Side-chain changes in an antibody Fv against the ATP synthase delta subunit

The starting design is an antibody Fv that finds no settled position on its target, the mitochondrial ATP synthase delta subunit of Neurospora crassa. None of these antibodies has been made or assayed; all structures and outcomes are computed.

Target sequence: AEAVADKIKLSLSLPHQAIYKSQDVVQVNIPAVSGEMGVLANHVPSIEQLKPGLVEVIEESGSNKQYFLSGGFAVVQPGSKLSINAVEGYALEDFSAEAVRAQIAEAQKIVSGGGSQQDIAEAQVELEVLESLQAVLK

Starting design: VH: QVQLVQSGAEVKKPGASVKVSCKASGYTFLVGDMHWVRQAPGQGLEWMGRIFILADITKYAPRLQDRVTMTRDTSTSTVYMELSSLRSEDTAVYYCARLDLFGINYWGQGTTVTVSS VL: DVVMTQSPLSLPVTLGQPASISCKSSQSLLDFNGINFLNWFQQRPGQSPRRLIYWGSNRDSGVPDRFSGSGSGTDFTLKISRVEAEDVGVYYCMQDLRLRATFGQGTRLEIK

Antibody residues carry H: for the heavy chain or L: for the light chain, numbered sequentially along each, while target residues have no prefix. Each variant is built on and compared with the parent sequence, the best design so far.

H:K59→R + H:L99→R leaves predicted binding as poor as before. The first mutation keeps a positive charge in CDR-H2, and the second adds one in CDR-H3. Neither design docks reliably, so there are no contacts to interpret.

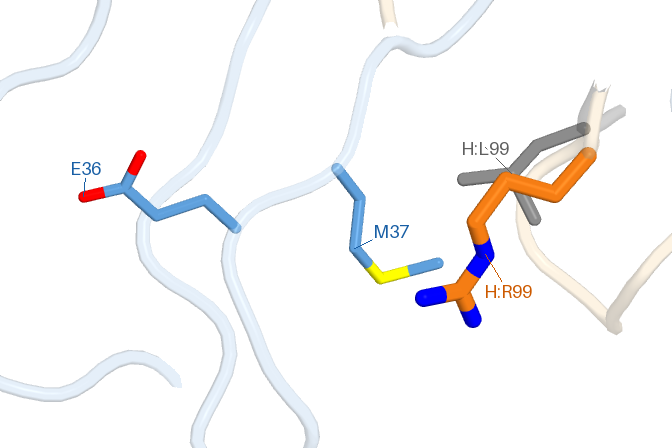
H:L99→R near target E36 and M37, with the parent overlaid on the variant's pose, the old side chain gray, the new one orange and target residues blue. Only one of the repeated predictions is pictured each time, with dashes for its possible hydrogen bonds; the text counts only contacts that most of the models share.

With H:D33→H + L:L99→D, the modelled interaction is no stronger. An acid leaves CDR-H1 and another replaces a hydrophobic side chain in CDR-L3, but the antibody's placement remains uncertain.

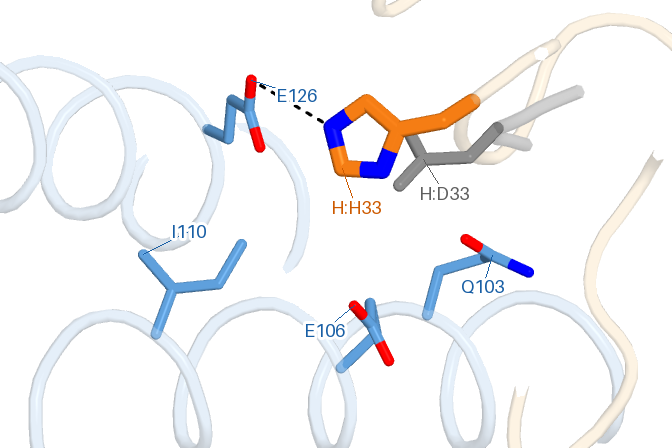
H:D33→H with target Q103, E106, I110 and E126.

H:L30→T + L:L99→I makes no difference to predicted binding. A smaller, polar residue in CDR-H1 and an isomer of leucine in CDR-L3 still yield no dependable pose, and the starting design remains the parent sequence.

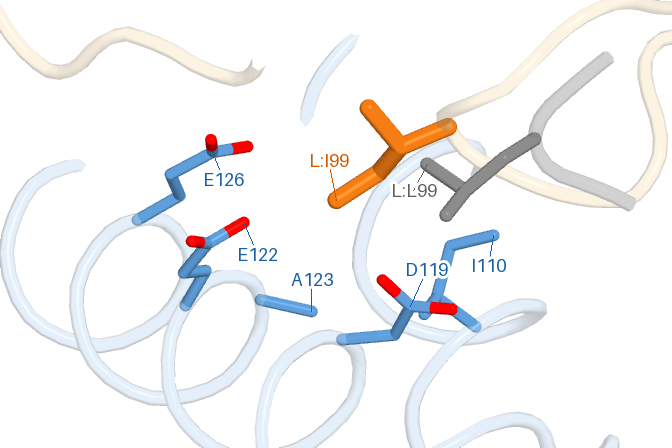
L:L99→I with target I110, D119, E122, A123 and E126.

H:Y27→R is predicted to strengthen binding. The antibody now adopts a defined position, with this CDR-H1 arginine donating a hydrogen bond to the backbone of E93. A long, positive side chain plausibly suits a helical stretch bearing the acids E93 and D94. The mutation is carried forward.

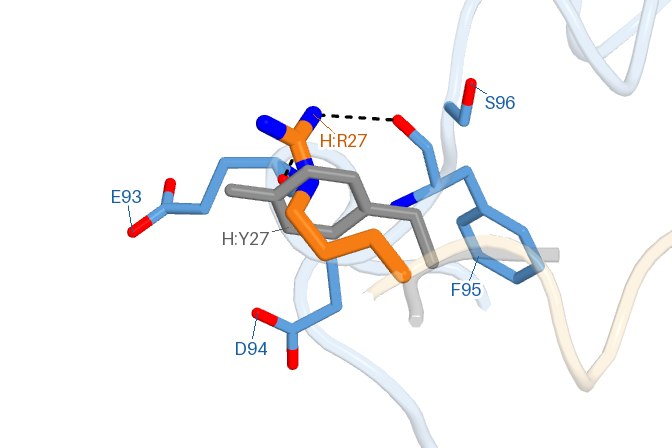
H:Y27→R with target E93, D94, F95 and S96.

With H:I57→K + H:D100→W, the modelled interface deteriorates. In the parent sequence, H:I57 in CDR-H2 rests against E122, and H:D100 in CDR-H3 only grazes A102. The variant no longer docks reliably and is set aside. Lost isoleucine packing or the bulk of tryptophan could be responsible, but the two cannot be separated.

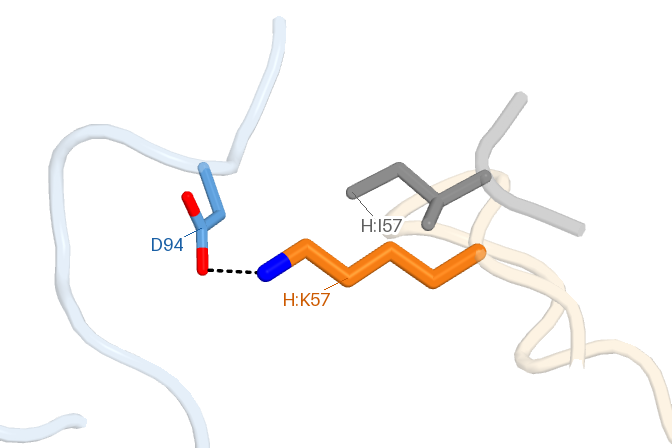
H:I57→K near target D94, with the parent overlaid on the variant's pose.

H:A55→L makes the modelled interaction stronger. Alanine at this CDR-H2 position has no lasting contact, whereas leucine reaches P52, V125, E126 and V129, probably covering a largely nonpolar patch. Elsewhere, framework residue H:T74 gains a hydrogen bond to Y90, and L:L99 settles against D119. This variant becomes the parent sequence.

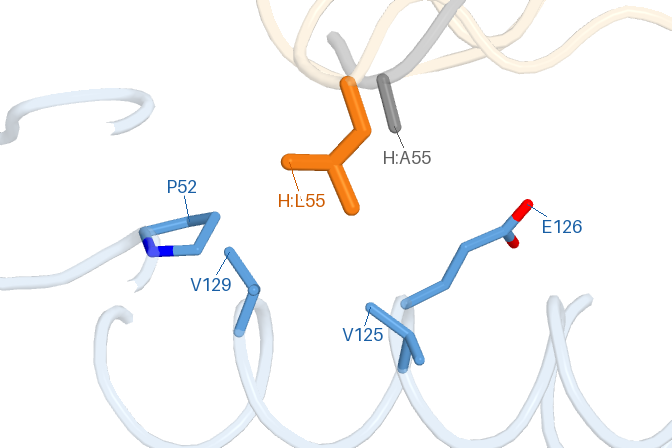
H:A55→L with target P52, V125, E126 and V129.

For H:R27→Y + L:F37→L, predicted binding is weaker. The arginine, here hydrogen-bonded to the backbone of F95, gives way to a tyrosine with no stable contact. In CDR-L1, leucine lies against K109 as phenylalanine did. H:T28 gains contacts along D94, F95 and S96, but H:I57 loses E122. Removing the arginine is the likelier cause, given its earlier effect alone, and the parent sequence is retained.

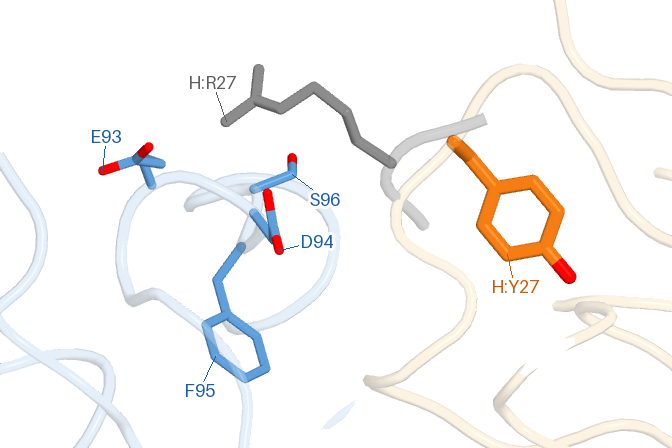
H:R27→Y with target E93, D94, F95 and S96.

H:R27→Y + H:D33→H probably weakens predicted binding. Tyrosine gives up the bond to F95 and merely brushes A99 and Q103. H:D33 hydrogen-bonds to Q103 but sits near the like-charged E106; histidine bonds to Q103 through its backbone and adds a hydrogen bond to E126. That looks locally favorable, and H:L55 and L:L99 also gain contacts. However, H:F52 loses its packing with Q103, and E122 loses both H:I57 and a salt bridge with H:K59. The losses may outweigh the gains, and neither mutation is kept.

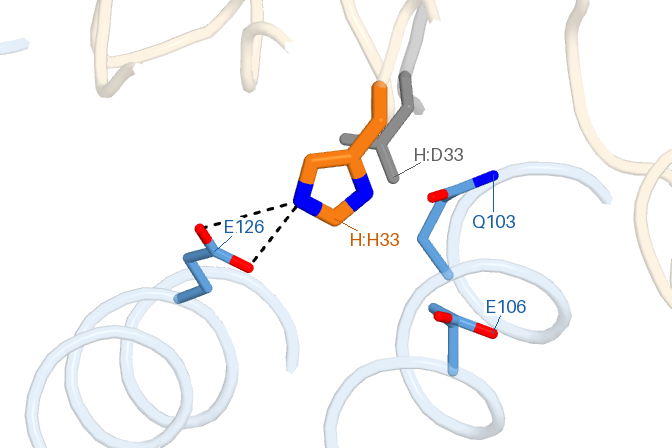
H:D33→H with target Q103, E106 and E126.

With L:D96→Y + L:R98→Q, the modelled interface deteriorates sharply. In the parent sequence, the backbone of L:D96 hydrogen-bonds to K109, and L:R98 bonds to the backbone of G113. Replacing both charged CDR-L3 residues leaves no trustworthy pose, suggesting that at least one helps seat this loop where the target helix ends. The variant is dropped.

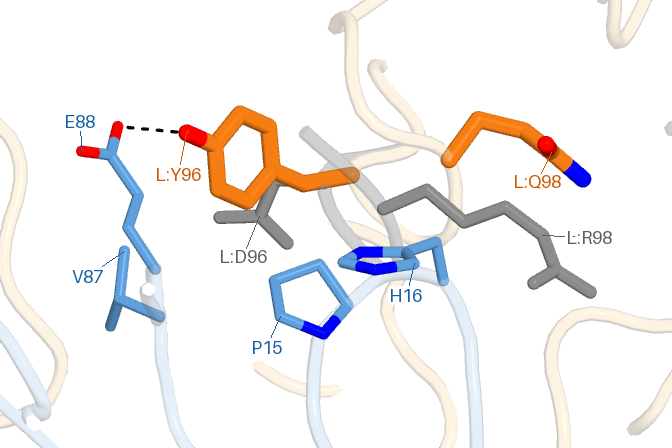
L:D96→Y + L:R98→Q near target P15, H16, V87 and E88, with the parent overlaid on the variant's pose.

H:L30→I + L:A101→Y is predicted to strengthen binding greatly. Isoleucine keeps leucine's packing against Y90 and F95. In CDR-L3, alanine has no consistent partner, while tyrosine reaches far enough to hydrogen-bond with E106 and K109. H:D33 also gains packing with Q103, and L:L99 a backbone-to-backbone bond with G114, although the H:R27 bond to F95 and the H:K59 salt bridge with E122 disappear. The tyrosine's new bonds offer a plausible explanation, but neither mutation is tried alone. Both enter the parent sequence.

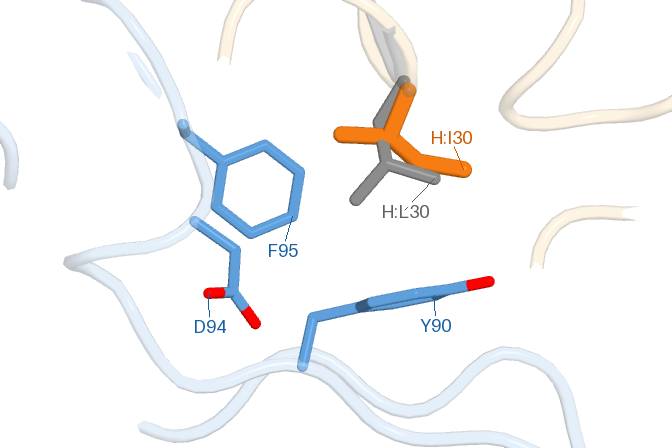
H:L30→I with target Y90, D94 and F95.

After L:F37→S, predicted binding is about the same. Serine hardly reaches K109, which the phenylalanine leans on, but L:F32 and L:L97 now pack against that lysine. These neighbors may compensate for the missing ring and for contacts lost at Q103, G114 and D119. The parent sequence keeps phenylalanine.

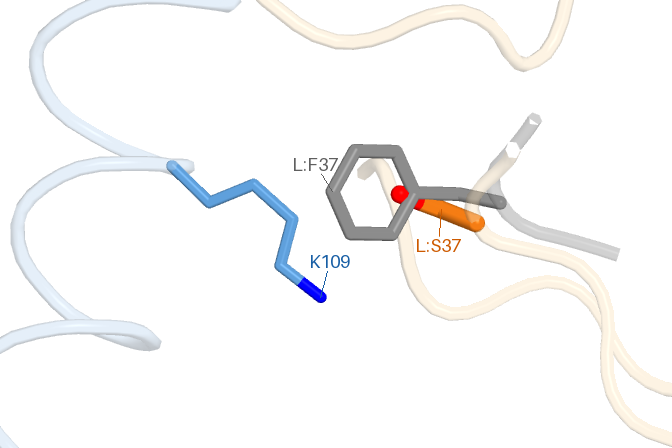
L:F37→S with target K109.

H:F52→R + H:L101→I leaves the strength of the modelled interaction essentially unchanged. In CDR-H2, phenylalanine lies across Q103, E126 and L130, whereas arginine packs and forms a salt bridge with E126 alone. Meanwhile H:R50 loses its own bridge to E126, so one ion pair seems simply to replace another. In CDR-H3, isoleucine sits more closely on R101 and A102 than leucine does. Neither mutation is adopted.

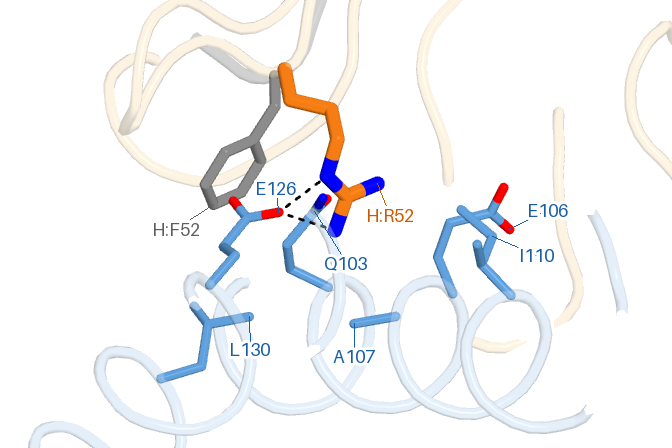
H:F52→R with target Q103, E106, A107, I110, E126 and L130.

With H:L54→F + L:L99→Y, the modelled interface improves. The CDR-H2 leucine touches Y90 and F95; phenylalanine keeps these and extends to F68, S70, E88 and V129. In CDR-L3, tyrosine preserves the packing with I110 and D119 and the backbone bond to G114. A better fit to the aromatic-rich patch may explain the gain, though the tyrosine could contribute. Both are carried forward.

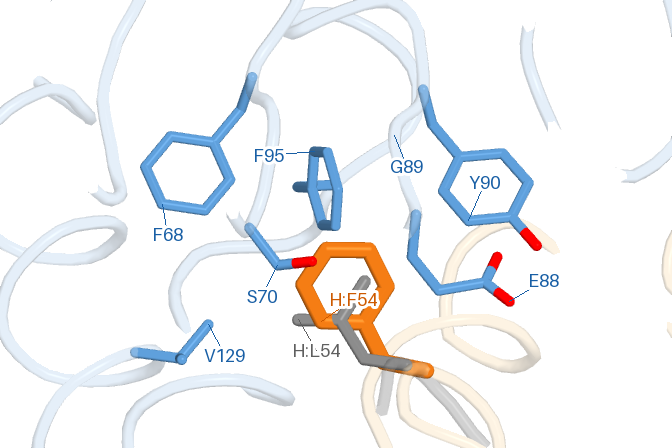
H:L54→F with target F68, S70, E88, G89, Y90, F95 and V129.

H:I30→Y + L:D96→I is predicted to weaken binding. Tyrosine meets the same residues as H:I30, namely Y90, D94 and F95. L:I96 retains the backbone hydrogen bond to K109 but cannot form the salt bridge that aspartate makes in this parent sequence, and L:Y101 loses its bond to K109 too. Disrupting this polar network probably costs more than the packing gained by H:R27 and H:L55 returns. The parent sequence stands.

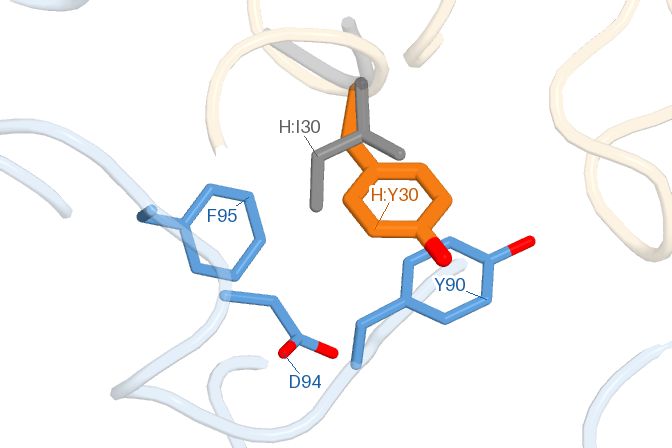
H:I30→Y with target Y90, D94 and F95.

The best design overall carries H:Y27→R + H:L30→I + H:L54→F + H:A55→L + L:L99→Y + L:A101→Y. It has a well-defined modelled interface, and its predicted binding is far stronger than that of the starting design.

Final design: VH: QVQLVQSGAEVKKPGASVKVSCKASGRTFIVGDMHWVRQAPGQGLEWMGRIFIFLDITKYAPRLQDRVTMTRDTSTSTVYMELSSLRSEDTAVYYCARLDLFGINYWGQGTTVTVSS VL: DVVMTQSPLSLPVTLGQPASISCKSSQSLLDFNGINFLNWFQQRPGQSPRRLIYWGSNRDSGVPDRFSGSGSGTDFTLKISRVEAEDVGVYYCMQDLRYRYTFGQGTRLEIK

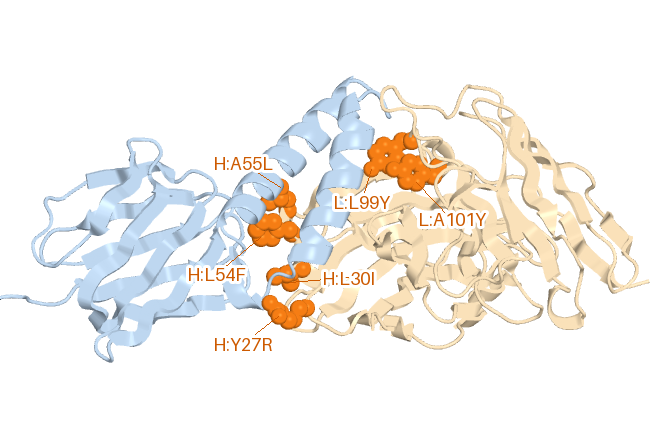
The whole final complex, with the target pale blue, the antibody pale orange and side chains that differ from the start as orange spheres.

Against this target, the predictions favor hydrophobic heavy-chain residues over the patch formed by F68, Y90, F95 and V129: an aromatic ring at H:54 and aliphatic side chains at H:30 and H:55. Beside that patch, they favor arginine at H:27, within reach of the backbone of E93 and F95. H:R50, H:K59 and H:R72 supply positive partners for E126, D119 and E88, respectively.

In the light chain, the favored arrangement centers on K109, with an acid at L:96 and a tyrosine at L:101 that also bonds to E106. L:R98 and the backbone of L:Y99 hold the adjoining loop at G113 and G114. Serine at L:37 and the paired changes at H:52 and H:101 are tolerated without predicted benefit.

The predictions argue against tyrosine at H:27, against stripping the charged residues from CDR-L3, and against combining lysine at H:57 with tryptophan at H:100. Most of these cautions come from paired mutations, so they apply more firmly to the combinations than to any single residue.